# Side-chain replacements in a nanobody against glutathione transferase

The target is glutathione transferase from Tylenchina: MPTSYKLTYFDVRALGETARLLFHYAGVQFEDNRITHEQWAALKPTMPFGQVPVLQVDGHTIPQSFAIYRFLANEFGLAGKTNVEKADLDAIADSFKDFYDEAKNYIYVVCGFREGDADAMYKAHFVPAVEKFFPIYEKVLAESRNGFFVKGGISWVDFYVANSLLTLTNLKADVLDKYPHLKKLKETVHSLPQLKEYVTKRPETKA

The starting nanobody (VHH), numbered sequentially along its chain, is: DVQLQASGGGSVQAGGSLRLSCVASQNVYDLPSIGWYRQVPGSQRERVALIDIDGIKYAGSVEGRFTISRDNAKNSIYLQMNNLKPEDSAVYYCRAGDFSIYWGQGTQVTVSS

The two are predicted to dock like this:
């Protein structure tokens, strides 16, 4: 009996999309359960952490986006080939969350989650965060020489960062102008033959 | 996109009350932010009451007199405006933030001396 997968998240890329990209890349069937906010009100009390995304695997529910991504990456051979590579991938993904934390005051304002002065938040928070973190990722990509974060090949972190960079580009079109390897990663992932049908047909969203 | 329709404006004497309503196209509890702004001609829109990811925020000039609330069953928010003053006269706008900023059409509030 094939494993049953059901991903539950809103009809937006955001924290659900890396999992969707992993499924489509691997060619593995899953139920892409895109819920409305009305449906969420009824579902929230049934969720392990009261949050989405969640992944059901033969009825077992896995919460937390990074737990889901790592689970799927291990199932699909996208989690790095050695224990050192797995650790290096975790380090990049964790560092990218630190970037989001430092950039969030700009991101939250332009997304309308918080009232604020977008130009002030851009200069005070977004620019310094990009200048602090993106050179690190750029160097890692340059040194791997295969267009991905580790020499062992494509991984879940490539999908996670590429999806994040699409969002950041939608928020600030020139964000990657100084970072050609990051720009190429975003383009390479979104042009993968395995993803072509899905990426072409999916809803276009800012995040 | 979030669609917003504001209503409930009108004319009232100073000291009176009005209740504004805003119907959203989706559940108002799931919007990262939703609330009320107001504008007099020639001025920028100012926040009156906003529910966002940090909680409920009121302009100092309305605190204690205005109350924002949500109604999940009707996908609506309300602004209960008590002890109205002539300086509360403005066009009131419903505003939502959900990856973009969305505005409803304004509803006029006029408070007479």
């Amino acid at each position: 009996m094939p494993t049953s997968y059901k991903l539950t998240y809103f009809d937006v890329r955001a924290l659900g999309e890396t999992a969707r990209l992993l499924f489509h890349y691997a060619g593995v069937q899953f139920e892409d359960n895109r819920i409305t906010h009305e449906q969420w009100a009824a579902l929230k009390p049934t969720m392990p952490f009261g949050q989405v995304p969640v992944l059901q695997v033969d009825g077992h529910t896995i919460p937390q986006s990074f737990a889901i991504y790592r689970f799927l990456a291990n199932e699909f051979g996208l989690a790095g080939k050695t224990n050192v590579e797995k650790a290096d991938l975790d380090a990049i993904a964790d560092s990218f969350k630190d970037f989001y934390d430092e950039a969030k005051n700009y991101i939250y304002v332009v997304c309308g989650f918080r009232e604020g002065d977008a130009d002030a938040m851009y200069k005070a928070h977004f620019v310094p965060a990009v200048e602090k973190f993106f050179p690190i990722y750029e160097k890692v990509l340059a040194e791997s020489r295969n267009g991905f974060f580790v020499k062992g090949g494509i991984s879940w972190v490539d999908f996670y960062v590429a999806n994040s960079l699409l969002t950041l580009t939608n928020l600030k079109a020139d964000v990657l102008d100084k970072y050609p390897h990051l720009k190429k990663l975003k383009e390479t992932v979104h042009s993968l033959p395995q993803l072509k049908e899905y990426v072409t047909k999916r809803p276009e969203t800012k995040a | 996109d979030v669609q917003l329709q504001a209503s409930g404006g009108g004319s009232v004497q100073a000291g009176g009350s009005l209740r504004l309503s805003c119907v959203a196209s989706q559940n108002v509890y799931d919007l990262p932010s939703i609330g009320w702004y107001r504008q007099v001609p020639g001025s920028q829109r100012e926040r009156v009451a906003l529910i966002d990811i940090d909680g409920i925020k009121y302009a100092g000039s309305v605190e204690g007199r205005f109350t924002i609330s949500r109604d999940n069953a009707k996908n609506s928010i309300y602004l209960q405006m008590n002890n109205l003053k002539p300086e509360d006269s403005a066009v009131y706008y419903c505003r939502a933030g959900d990856f973009s900023i969305y505005w409803g059409q304004g509803t006029q509030v006029t408070v007479s001396s």

All structures and binding effects here are computed predictions, not laboratory measurements.

## Step 1: D52L

For the binder carrying D52L, predicted association with the target is strongly disfavored relative to the parent sequence, here the starting design. Binder D52, in CDR2, only grazes target F113, R114 and E115, yet leucine leaves no reliably modelled complex. A hydrophobic side chain may be a poor neighbor for this charged stretch of target loop. D52 stays.

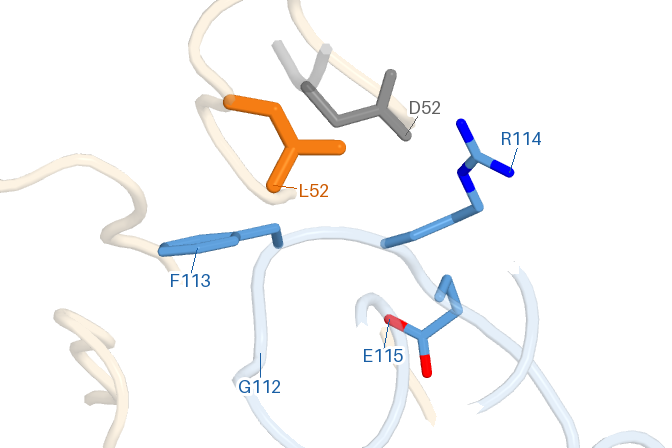
D52L beside target G112, F113, R114 and E115, with the old side chain gray, the new one orange and target residues blue. These views use one predicted model apiece and draw its polar contacts as dashes; the text follows the consensus of the predictions, so the two can differ.

## Step 2: F99W

F99W is predicted to render the binder more potent at binding than the parent sequence. Binder F99, in CDR3, makes a backbone-to-backbone hydrogen bond with target C111 and rests against target F113 and A207. Tryptophan keeps all of this and also packs against C111, so its larger ring probably covers this nonpolar patch more fully. F99W is carried forward.

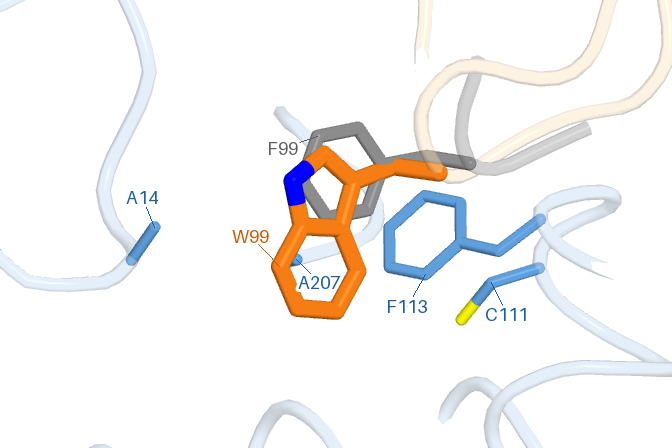
F99W with target A14, C111, F113 and A207.

## Step 3: D98G

The D98G mutant is expected to bind far less avidly than the parent sequence. Binder D98, in CDR3, has only glancing contact with target H37, C111 and F113, but glycine gives no dependable binding mode. Those contacts do not explain the loss, though glycine might make the loop bearing binder W99 too flexible. The replacement is dropped.

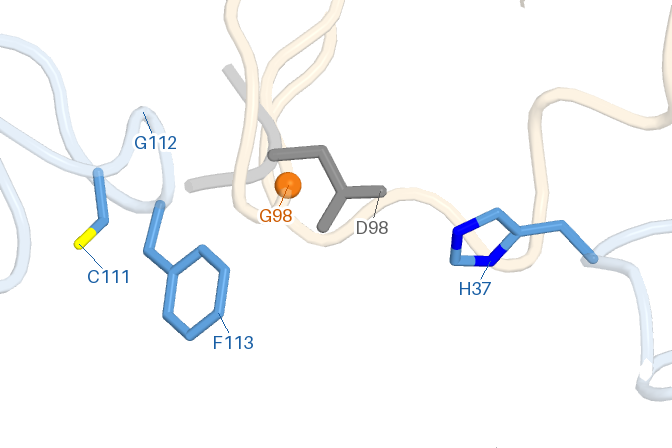
D98G near target H37, C111, G112 and F113.

## Step 4: P32F + D98L

The modelled grip of the P32F + D98L variant tightens relative to the parent sequence. In CDR1, binder P32 lies against target F113, while F32 reaches both G112 and F113. In CDR3, binder L98 merely brushes target C111.

Elsewhere, binder W99 gains packing against target K206. Binder Q26 loses its hydrogen bond to target H37, binder R95 loses one to the target G112 backbone, and binder S33 no longer leans on target F113. The added aromatic surface may outweigh these losses, but neither replacement is tested alone, so the credit belongs to the pair. Both are carried forward.

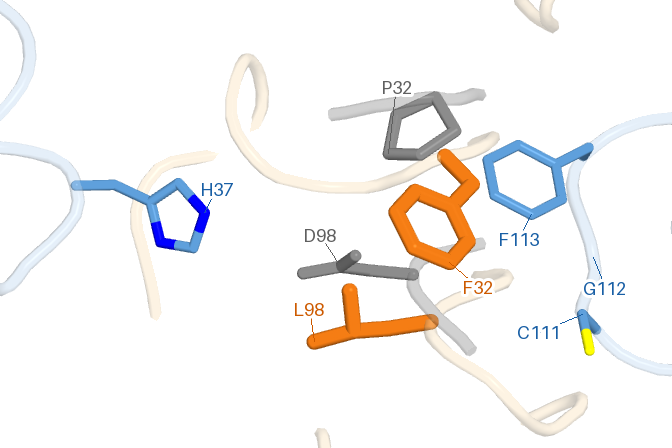
P32F + D98L with target H37, C111, G112 and F113.

## Step 5: L50Q

For L50Q, the computed result is a large loss of binding relative to the parent sequence. Binder L50, in CDR2, skims target E115. Glutamine makes similarly faint contact with target R114 and E115, and the binder shifts on the target. Leucine may help seat the binder in a way that a flexible, polar side chain cannot. L50 stays.

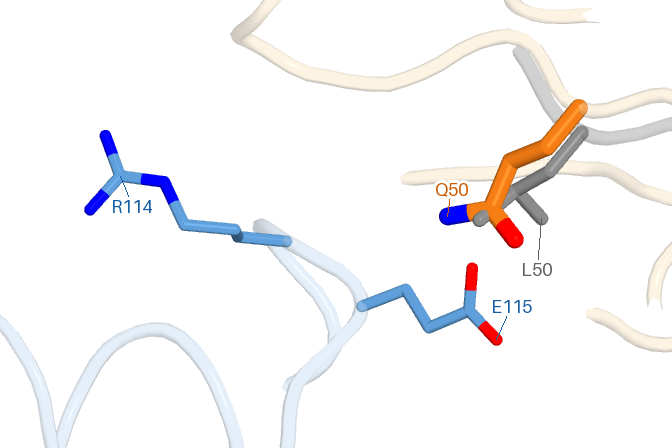
L50Q beside target R114 and E115.

## Step 6: G97L

Should G97L be adopted, the target is predicted to be held much more weakly than by the parent sequence. Binder G97, in CDR3, lightly touches target C111 and G112, and with leucine no convincing complex emerges. There may be no room for the side chain, or CDR3 may need a backbone shape that favors glycine. G97 stays.

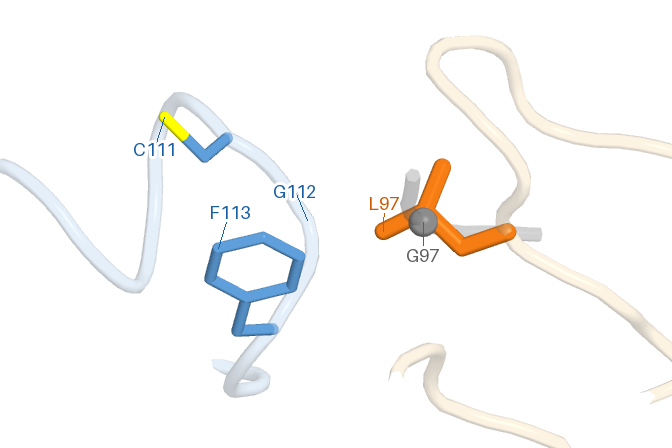
G97L near target C111, G112 and F113.

## Step 7: D30Y

With D30Y, modelled association is disfavored relative to the parent sequence. Either residue at this CDR1 position packs against target H37, so the ring finds no new partner. Meanwhile, binder W99 loses its packing against target C111 and K206, suggesting that extra bulk here disturbs the fit of CDR3. D30 stays.

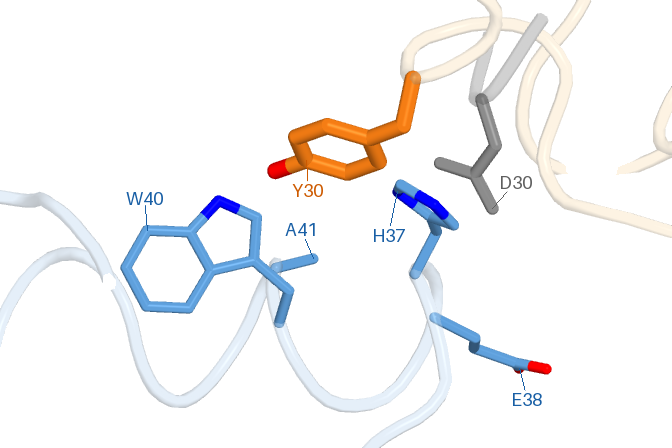
D30Y with target H37, E38, W40 and A41.

## Step 8: I53T

I53T is expected to make the binder far less potent at binding than the parent sequence. Binder I53, in CDR2, nestles against target F113 and R114 and shares a backbone hydrogen bond with F113. With threonine, the binder cannot be placed with confidence. Threonine is also beta-branched, which suggests that isoleucine's size and hydrophobicity matter beyond its branching. I53 stays.

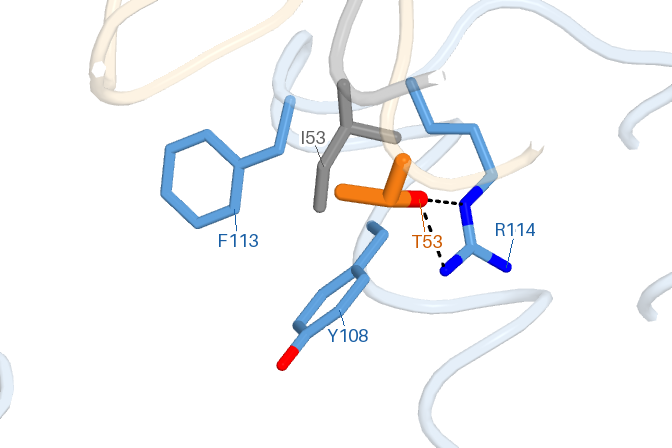
I53T beside target Y108, F113 and R114.

## Step 9: I53Q

The I53Q mutant is predicted to bind less avidly than the parent sequence. Glutamine still lies against target F113, but gives up the backbone hydrogen bond and the contact with target R114. Binder D52 also loses its packing against R114. Glutamine's longer chain may preserve some contact that threonine cannot, but both polar replacements point to a hydrophobic preference. I53 stays.

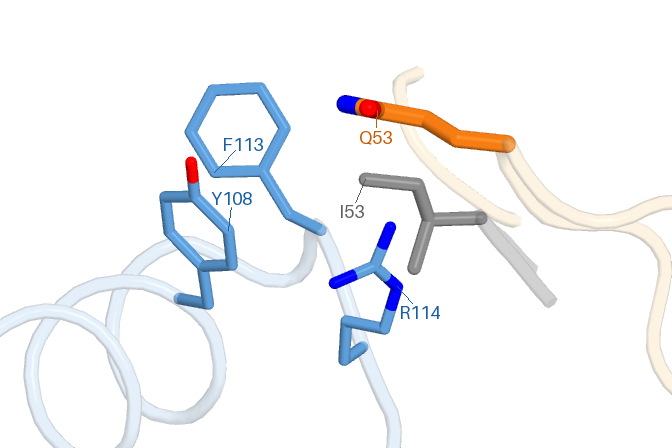
I53Q beside target Y108, F113 and R114.

## Step 10: D54T

The computed grip of the D54T variant loosens relative to the parent sequence. Binder D54, in CDR2, forms a salt bridge with target R114, whereas neutral threonine hardly reaches it. Loss of the charge pairing is the likely cost. D54 stays.

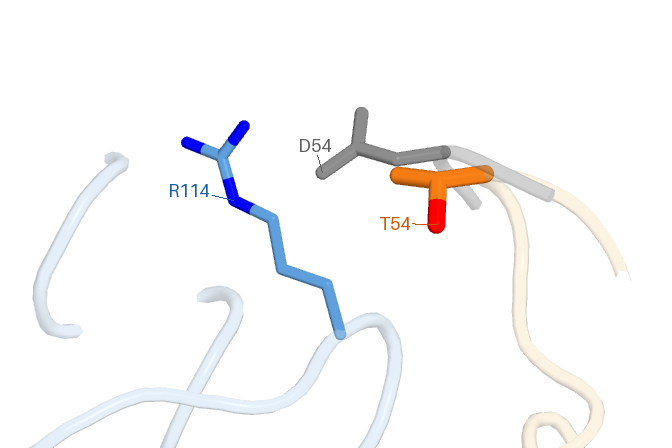
D54T next to target R114.

## Step 11: D54L + I101V

For D54L + I101V, the predicted result is a large loss of binding relative to the parent sequence, with no trustworthy bound arrangement. Leucine cannot form binder D54's salt bridge to target R114. Valine shortens binder I101, a CDR3 residue already making little contact with target V109, V110 and G112. Step 10 makes the missing charge a plausible contributor, but the two effects cannot be separated. Neither replacement is kept.

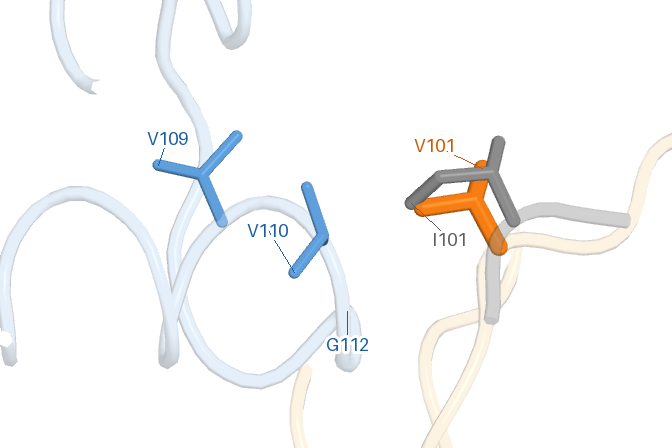
I101V near target V109, V110 and G112.

## Step 12: S33Y

Should S33Y be adopted, the expected hold on the target is far weaker than that of the parent sequence. Binder S33, in CDR1, hydrogen-bonds to the backbone of target G112, and tyrosine yields no reliable complex. Its hydroxyl sits at the far end of a bulky ring, probably too far out to take over serine's short bond. S33 stays.

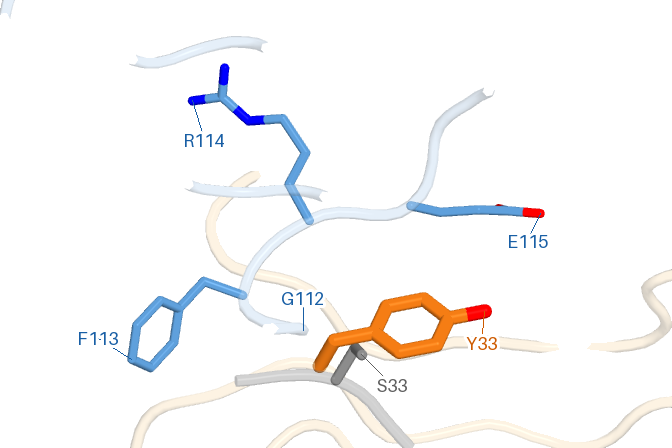
S33Y with target G112, F113, R114 and E115.

## Step 13: F32H

For the binder carrying F32H, computed association is strongly disfavored relative to the parent sequence. Binder F32 covers target G112 and F113, while histidine keeps only F113, and binder W99 loses its packing against target K206. A smaller, more polar ring seems to suit this surface poorly. That supports a role for F32, though it does not isolate its share in step 4. F32 stays.

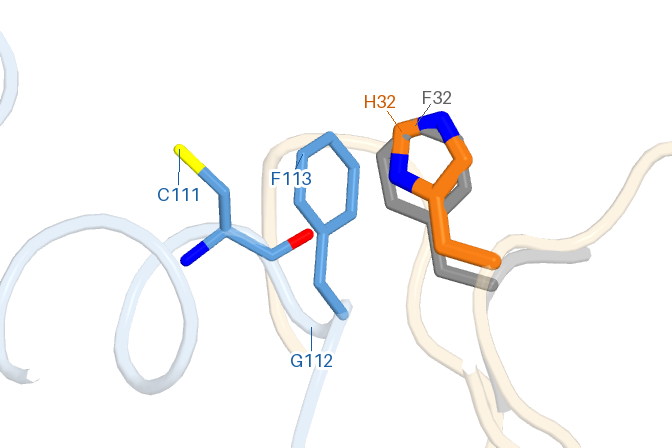
F32H near target C111, G112 and F113.

## Step 14: D52Y

D52Y is predicted to leave the binder much less potent at binding than the parent sequence. Binder D52 now rests against target R114, whereas tyrosine turns to target F113. Binder I53 loses its backbone hydrogen bond to F113, binder D54 its salt bridge to R114, and binder D30 its packing against target H37. As with leucine in step 1, a larger, uncharged residue appears to unsettle the way CDR2 meets the target. D52 stays.

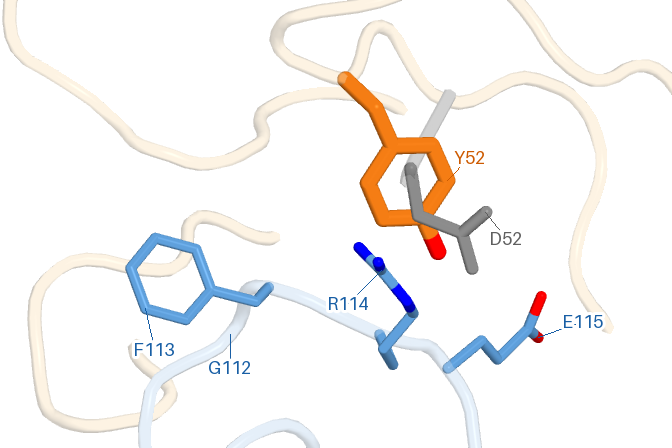
D52Y beside target G112, F113, R114 and E115.

## Step 15: I101W

The I101W mutant is expected to bind more avidly than the parent sequence. Binder I101 only skims target V109, V110 and G112. Tryptophan hydrogen-bonds to the V109 backbone and packs against target G112, R114 and E115, while binder S33 gains a hydrogen bond to the target F113 backbone. The indole probably helps by supplying both a broad face and an NH donor. I101W is kept.

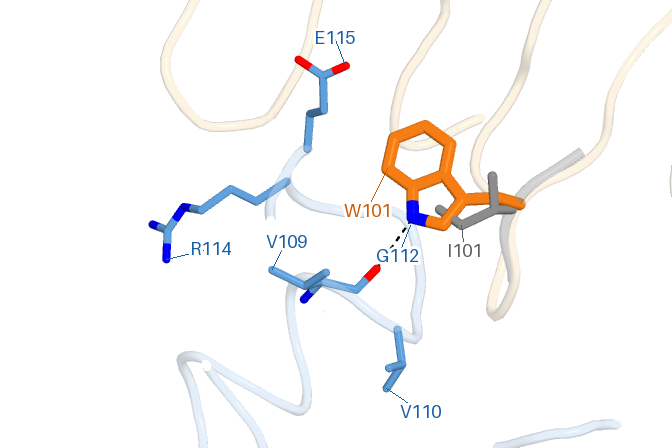
I101W with target V109, V110, G112, R114 and E115.

## The resulting design

The best design carries P32F + D98L + F99W + I101W. It is predicted to bind far better than the starting nanobody, with moderate confidence in the modelled interface.

Its sequence is: DVQLQASGGGSVQAGGSLRLSCVASQNVYDLFSIGWYRQVPGSQRERVALIDIDGIKYAGSVEGRFTISRDNAKNSIYLQMNNLKPEDSAVYYCRAGLWSWYWGQGTQVTVSS

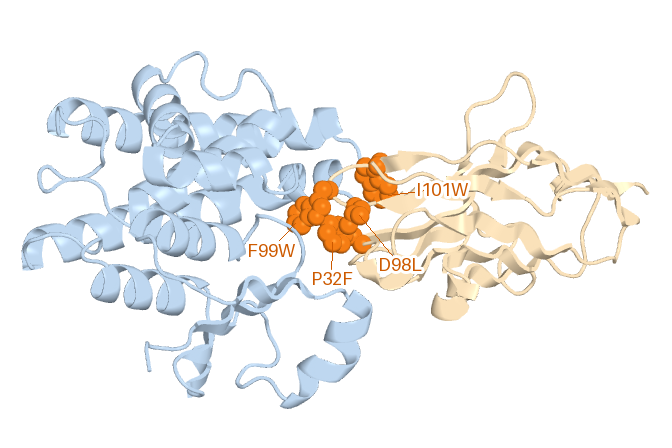
The whole final complex, with the target pale blue, the binder pale orange and the side chains that differ from the start as orange spheres.

## What this target wants

The predictions favor a binder that surrounds the target stretch from Y108 to E115. Large aromatics at binder positions 32, 99 and 101, together with hydrophobic I53, cover the surface around target G112 and F113. Binder S33, I53, W99 and W101 also hydrogen-bond to the target backbone. Binder L98 is compatible with this arrangement, although its own contribution is unknown.

The predictions also favor complementary charges. Binder D54 pairs with target R114, with binder D52 alongside. Target E115 forms salt bridges with binder R47 and R95 and a hydrogen bond with binder Y37.

The replacements to avoid, by these predictions, add bulk at binder D30, S33, D52 or G97, add polarity at binder F32, L50 or I53, neutralize binder D54, or put glycine at binder position 98. Light contact alone does not mark a position as free to change: binder G97 and I101 both make little contact, yet the predictions favor glycine at one and tryptophan at the other.